Design review of a minibinder against glutathione peroxidase

The target is glutathione peroxidase from Microbacteriaceae.

Target sequence: MLINNSLTMLDGSKKNVHDFSGGLLMVVNVASRCGLSPQYETLEAMQKKYSSRGFTVLGVPSGTFMQELKSNDDISDYCSTTWGVTFPMLEKADVNGRKRHPLYKELVKTKDGMGLAGPVMWNFEKFLVAPDGKIMRFRPQTKPDSEEIIAAIEANLPR

Starting binder sequence: MTAKEILEKLARTGEITADGMMQILIELKQAQKDGDKEQLEIIKEGLIRANNPVVYNIYEEELQ

In silico complex, binder last:
């Protein structure tokens, strides 16, 4: 179970981590200027496909890998106009290092499918947080609609 | 490509991919598991020679 940290969203609104409890949550660090940024489109498609079954994508814009826009407004404009993103997004945050968002202090303890925990390795790393509190980790090159991720979503949707 | 080769390319070109980042992590963790101090030193030296703070900082905690 994740700690119930407060969250500031990209639009300035306030939420808590546990506002997403009871569903299946995919937390993904994202960046506008990354070669993997087409994954935004795939993430939005997955959100639409599974939202009625309790699945939510939570995007975390991050400059940690030096490929994000400077302001929250520019990030918001980019995501909506370029990729049609409608899933919730946090305000820009760090995902590695001493100043990382508290959410990532917990998430990085999760082992991936090869048994490797540790820092976020690039943009578009995915953490799937199940309703029972189990966390699964998928590395940046694993596409959001890969067989591996779809199987994990189907196995962990509420009910 | 091996972690050594990836780091040498990073030093030469400034280019690295997400797959390259993962390969370095895989080899680093395997070397730690095996107690392979020579491999750990190769990776550490490669990171230093590549002189890329973004990449170095990712592995800094893992090397400690």
């Amino acid at each position: 179970m994740l700690i119930n940290n407060s969250l500031t969203m990209l639009d300035g609104s306030k939420k808590n981590v546990h506002d997403f409890s009871g569903g299946l949550l995919m937390v993904v660090n994202v960046a506008s200027r990354c070669g993997l940024s087409p994954q935004y489109e795939t993430l939005e498609a997955m959100q639409k496909k599974y939202s009625s079954r309790g699945f939510t994508v939570l995007g975390v814009p991050s400059g940690t890998f030096m490929q994000e826009l400077k302001s929250n407004d520019d990030i918001s404009d980019y995501c909506s106009t370029t990729w049609g993103v409608t899933f919730p997004m946090l305000e820009k945050a760090d995902v590695n290092g001493r100043k990382r968002h508290p959410l990532y202090k917990e998430l990085v303890k999760t082992k991936d499918g090869m048994g490797l925990a540790g820092p976020v390795m690039w943009n578009f790393e995915k953490f799937l947080v199940a309703p029972d509190g189990k966390i699964m980790r998928f590395r940046p090159q694993t596409k959001p609609d890969s067989e591996e991720i779809i199987a994990a979503i189907e196995a962990n949707l509420p009910r | 490509m091996t972690a050594k080769e990836i780091l040498e390319k990073l030093a030469r070109t400034g280019e690295i991919t997400a797959d390259g980042m993962m390969q370095i992590l895989i080899e680093l963790k395997q070397a730690q598991k095996d107690g392979d101090k020579e491999q750990l030193e190769i990776i550490k030296e490669g990171l230093i020679r590549a002189n890329n703070p973004v990449v170095y900082n990712i592995y800094e905690e893992e090397l400690q």

All structures and effects on binding described here are computed, and none has been measured in an experiment.

The first variant carries Y59M, in helix 4 of the binder, and the change seems to help predicted binding. The tyrosine rests against target M121, whereas the methionine only grazes it. New contacts appear elsewhere, with binder I16 meeting target W122 and binder A18 meeting target P140. Removing the bulky ring may let the binder settle closer at those sites. This variant becomes the incumbent, the design on which further edits are made and against which they are judged.

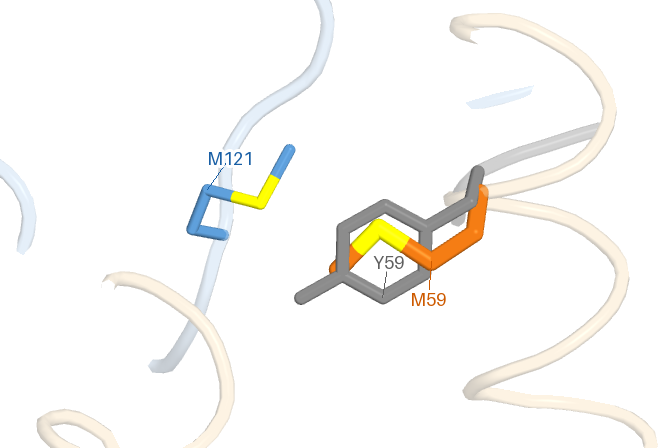
Binder edit Y59M beside target M121, with the old side chain in gray, the new one in orange and the target in blue. Here and below, any dashes link polar atoms that lie close in one sampled model; a bond that most other predictions lack is treated as absent in the text.

Due to M22E, in helix 2, the modelled interaction is severely undermined. Binder M22 lies against target M121 and R139, and with glutamate there the binder has no reliable placement. An acid might look like a partner for the arginine, but the likely cost is a partly buried charge beside M121 in place of a nonpolar contact. The incumbent keeps M22.

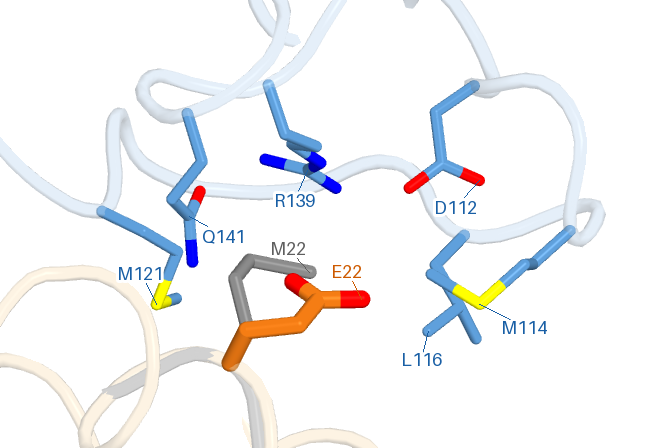
M22E, overlaid on the incumbent's pose, with target D112, M114, L116, M121, R139 and Q141.

With A18S, also in helix 2, the binder is expected to bind far less tightly. The alanine nestles against target W122, P140 and Q141; serine keeps W122 and P140 but loses Q141. That is a small difference for so large a drop, and it may be that the hydroxyl has to shed water without finding a hydrogen-bond partner. A18 stays.

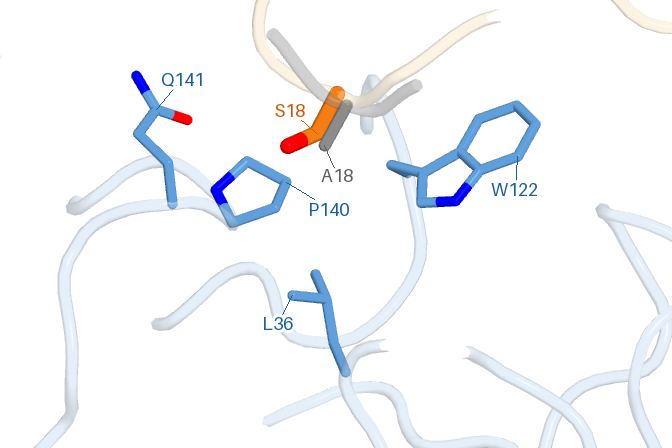
A18S among target L36, W122, P140 and Q141.

In silico, D19Y in helix 2 should lower affinity for the target. The aspartate touches target Q141 and hydrogen-bonds to it. Tyrosine hardly reaches that residue, and binder A18 loses its own contact with Q141, which suggests that the large ring unsettles the local fit. The edit is dropped.

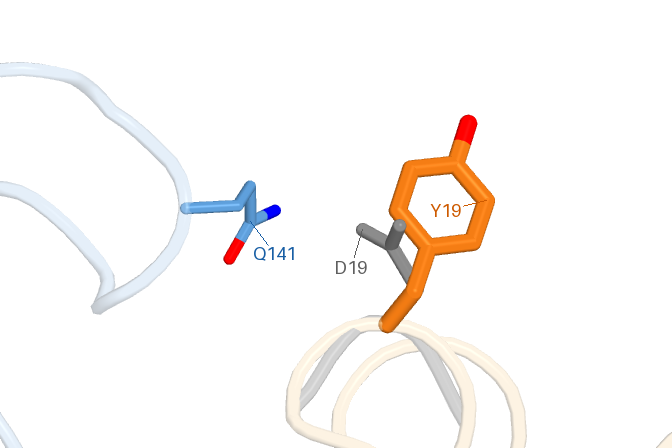
D19Y next to target Q141.

The I16L change, in the binder loop before helix 2, seems to hurt predicted binding. Both isomers contact target W122, but with leucine, binder A18 and D19 no longer lie against target Q141. Moving the branch point of the side chain plausibly shifts the start of the adjoining helix. The incumbent retains I16.

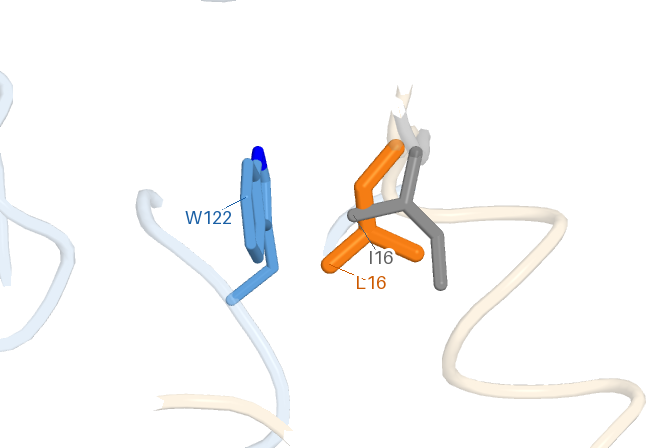
I16L beside target W122.

After T2N, in the loop at the binder's amino terminus, the computed interaction is essentially undisturbed. Neither threonine nor asparagine makes a lasting contact with the target, consistent with a position outside the interface. The edit is not carried forward.

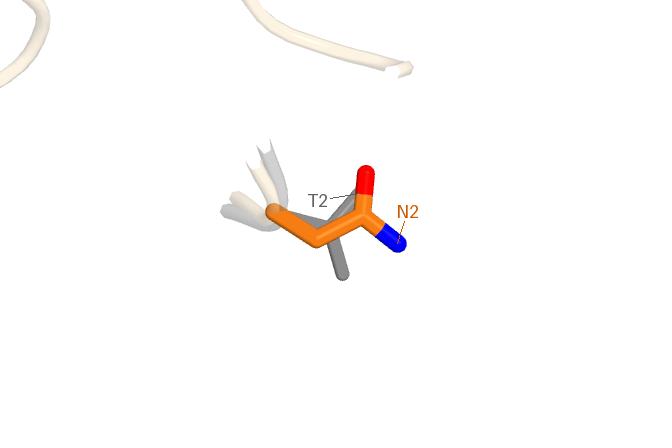
T2N, with no target residue near enough to be drawn.

With E62D, in helix 4, the binder is expected to bind much less tightly. The glutamate leans on target P119, while the aspartate variant yields no trustworthy model of the complex. The charge is unchanged, so the missing methylene is the probable cause, through shorter reach or aspartate's weaker preference for helices. E62 remains.

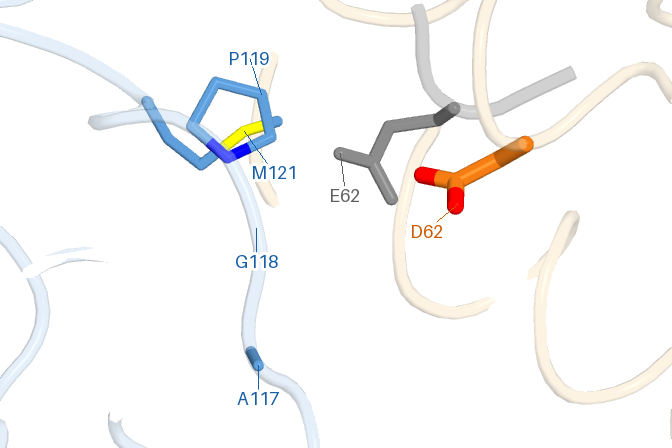
E62D near target A117, G118, P119 and M121.

In silico, I16F should sharply lower affinity for the target. The loop isoleucine sits against target W122, but with phenylalanine the binding arrangement becomes too uncertain to read contacts from. Although aromatic rings often pair well, this result and I16L together suggest that the site prefers the compact, beta-branched shape of isoleucine. The incumbent is unchanged.

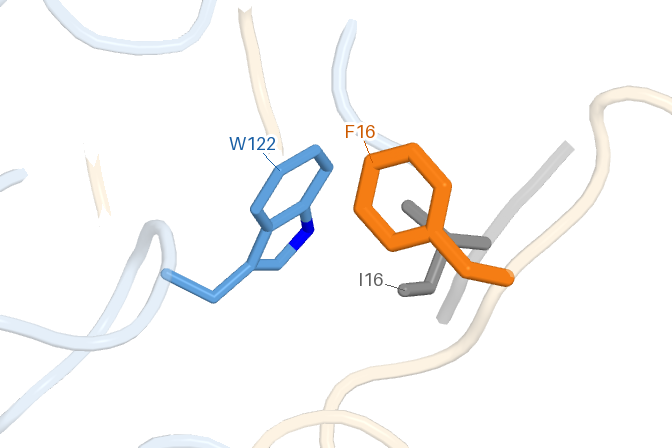
I16F beside target W122.

The I58T change, in helix 4, seems to help predicted binding. Isoleucine contacts target F65, P119 and M121, and the smaller threonine gives up F65 while keeping the others. Binder M59 now rests properly against target M121, and binder E61 gains a hydrogen bond to the backbone of target G97, although binder A18 loses target Q141. Less bulk may allow helix 4 to seat better along these target loops. The variant, carrying Y59M and I58T, becomes the incumbent.

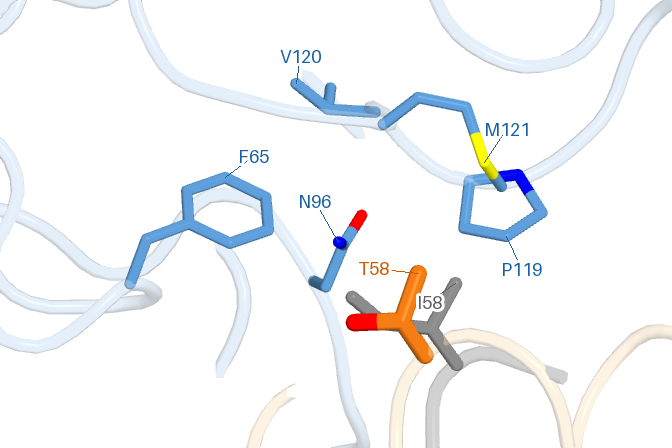
I58T among target F65, N96, P119, V120 and M121.

Following D19Q, the modelled interaction is about as strong as before. In this incumbent the aspartate touches target Q141, and glutamine makes no persistent contact at all. The contact therefore appears dispensable, and the earlier D19Y penalty may owe more to the ring than to the loss of aspartate, though the two edits are made on different incumbents. D19 is kept.

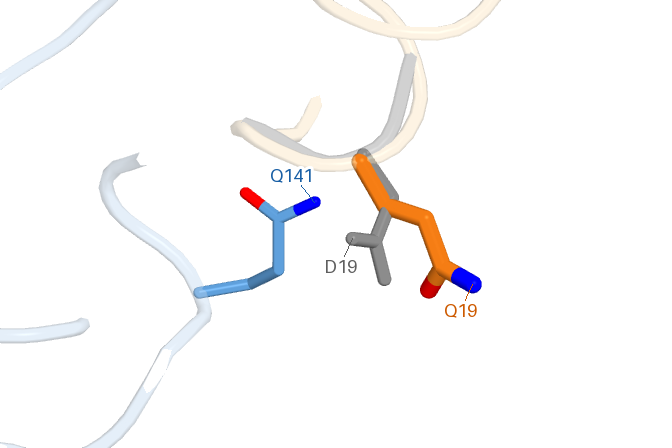
D19Q next to target Q141.

With E62D, now made alongside T58, the binder is again expected to bind far less tightly. Glutamate still contacts target P119, and shortening it once more leaves the binder without a dependable placement. The sensitivity of this position evidently survives the nearby edit in helix 4, and the variant is set aside.

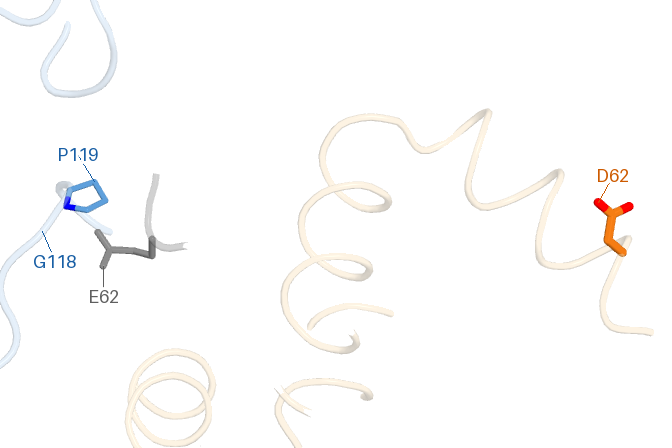
E62D, overlaid on the incumbent's pose, with target G118 and P119.

In silico, E62Q should not appreciably alter affinity for the target. Glutamine has the length of glutamate without its charge, and it lies against target P119 as glutamate does. Set beside the aspartate results, this implies that reach or helix compatibility matters here more than charge. The incumbent keeps E62.

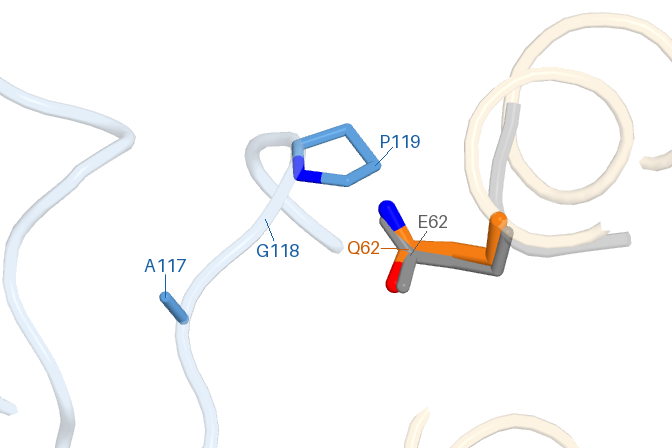
E62Q near target A117, G118 and P119.

The M22Q change seems to hurt predicted binding badly. Glutamine preserves the methionine's contact with target R139 but not the one with M121. Binder A18 regains target Q141, while binder E61 slips off target P119. Since a neutral polar residue also fails, charge alone is unlikely to explain M22E, and both results point to a need for nonpolar surface against target M121. M22 stays.

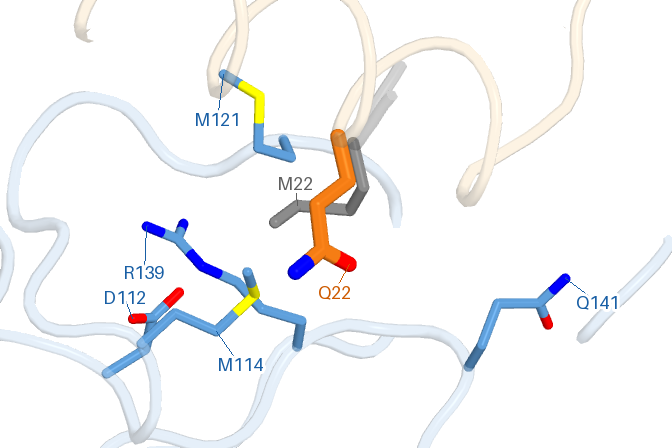
M22Q among target D112, M114, M121, R139 and Q141.

After E61Q, in helix 4, the computed interaction is largely undisturbed. The glutamate hydrogen-bonds to the backbone of target G97, forms a salt bridge with target R100 and touches target P119; glutamine only brushes P119. The contacts alone would suggest a loss. Perhaps these polar links return little more than it costs to remove water from them. The edit is not adopted.

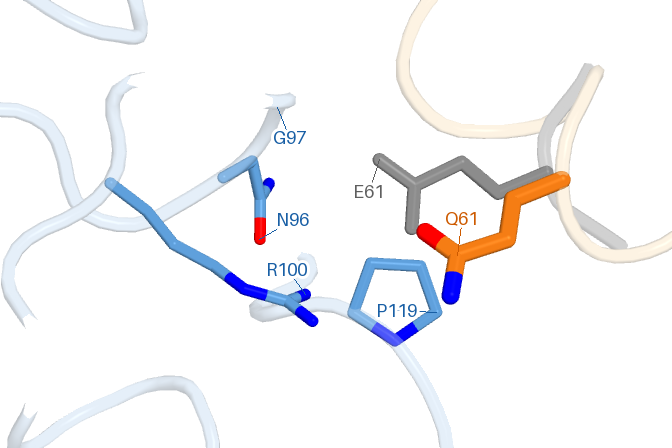
E61Q with target N96, G97, R100 and P119.

With A18F, the binder is expected to bind much less tightly. Alanine contacts target W122 and P140, whereas phenylalanine contacts W122 and Q141. Farther off, binder L25 loses target L116 and binder E61 loses target P119, as though the ring levers the binder out of position. Along with A18S, this suggests a site for a small nonpolar residue, and A18 is retained.

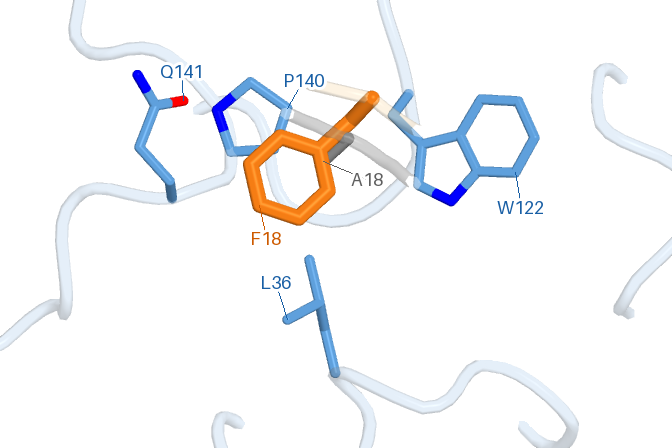
A18F among target L36, W122, P140 and Q141.

In silico, L25A in helix 2 should greatly lower affinity for the target. Leucine bridges target L116 and M121, and the alanine variant finds no convincing way to sit on the target. A methyl group is presumably too short to reach these hydrophobic side chains, leaving a gap in the interface. The variant is discarded.

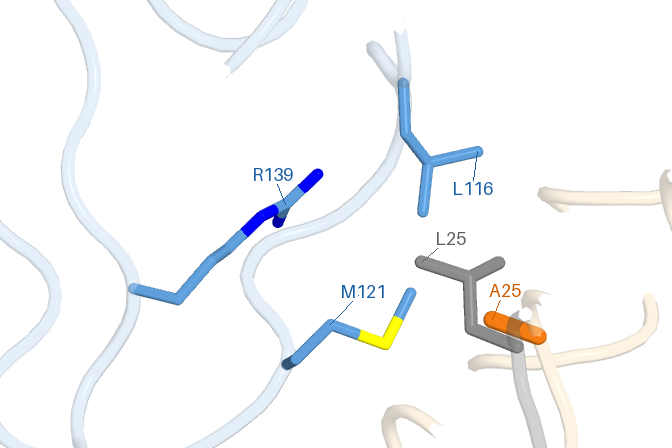
L25A with target L116, M121 and R139.

The L25Y change seems to help predicted binding. Tyrosine keeps the leucine's contacts with target L116 and M121, extends to target P119 and hydrogen-bonds to the backbone of target A117. Binder V54 also picks up target W122, while binder E61 loses P119. The likely advantage is that the ring covers more of this nonpolar loop while its hydroxyl finds a main-chain partner. L25Y joins Y59M and I58T in the incumbent.

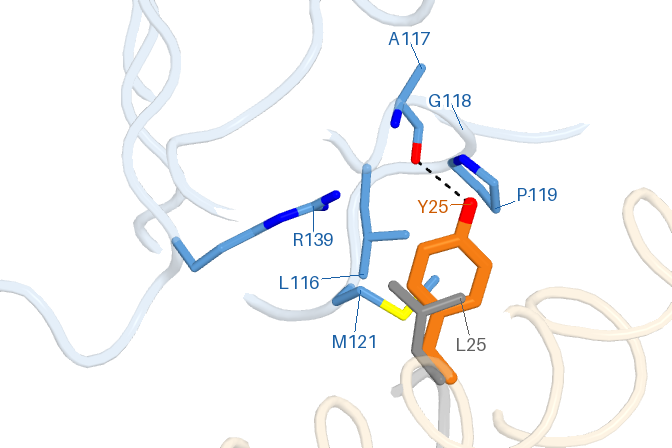
L25Y with target L116, A117, G118, P119, M121 and R139.

Following V54M, in helix 4, the modelled interaction is about unchanged. Valine and methionine both lie against target F65, M66 and W122. This hydrophobic patch appears to accept a longer, flexible side chain without rewarding it, and V54 stays.

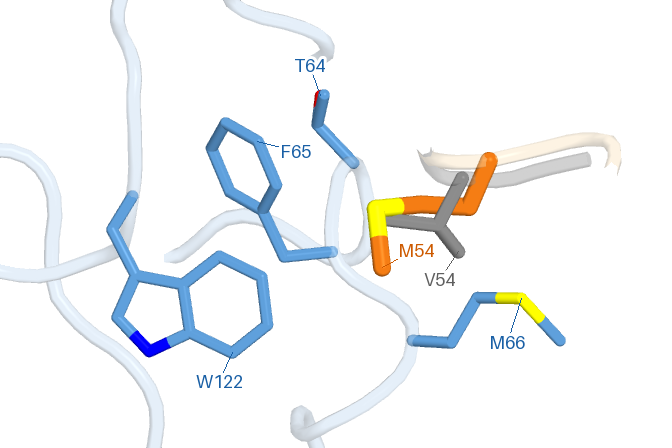
V54M among target T64, F65, M66 and W122.

With V54P, the binder is expected to bind far less tightly. Valine contacts target F65, M66 and W122, but no credible complex emerges with proline. Proline lacks a backbone amide hydrogen and restricts the main chain, so it may distort this part of helix 4 or fill the patch poorly. The incumbent stands.

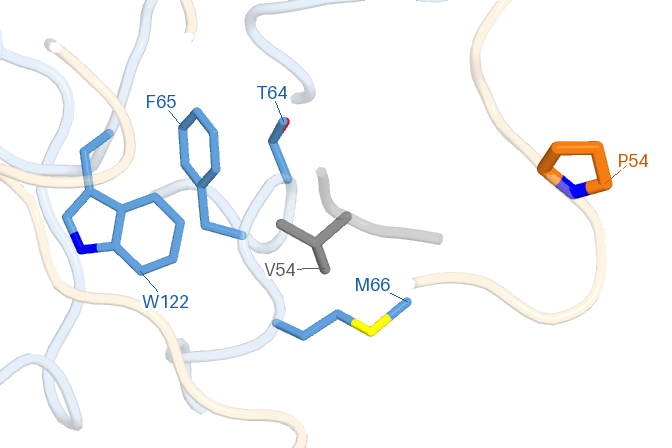
V54P, overlaid on the incumbent's pose, with target T64, F65, M66 and W122.

The best design overall combines L25Y, I58T and Y59M. It is predicted to bind far better than the starting binder, and its interface is modelled with confidence.

Final binder sequence: MTAKEILEKLARTGEITADGMMQIYIELKQAQKDGDKEQLEIIKEGLIRANNPVVYNTMEEELQ

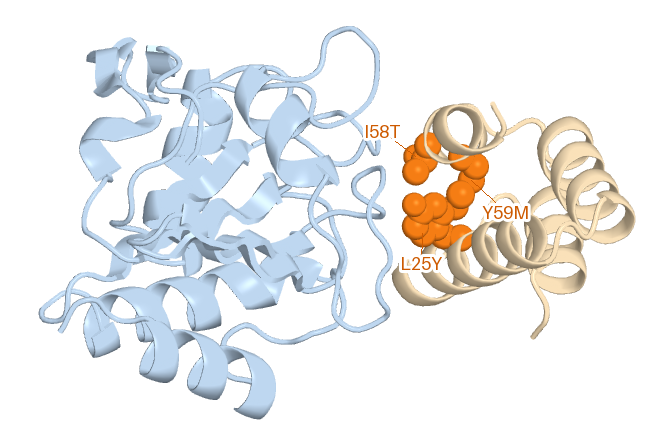
The whole final complex, with the target in pale blue, the binder in pale orange and the side chains changed by L25Y, I58T and Y59M as orange spheres.

The predictions favor a binder that covers the target loop from M114 to W122 with closely fitted, mostly nonpolar side chains. On binder helix 2, they favor methionine at position 22, against target M121 and R139, and a large residue at position 25, where tyrosine adds a hydrogen bond to the backbone of target A117. Beside target W122, they favor isoleucine at binder position 16 and alanine at 18. Binder M21, I26 and K29 contact target W122, M114 and L116 respectively, but their preferences are untested.

On binder helix 4, the predictions favor valine or methionine at position 54 for the patch formed by target F65, M66 and W122. Near target M121, threonine at 58 and methionine at 59 do better than the bulkier starting residues, and position 62 suits glutamate or glutamine against target P119. The contacts of binder D19 and E61 seem less important, since either residue can become glutamine with little computed effect.

In the binder, the predictions argue against glutamate or glutamine at 22, truncation to alanine at 25, leucine or phenylalanine at 16, a hydroxyl or a large ring at 18, tyrosine at 19, proline at 54 and aspartate at 62.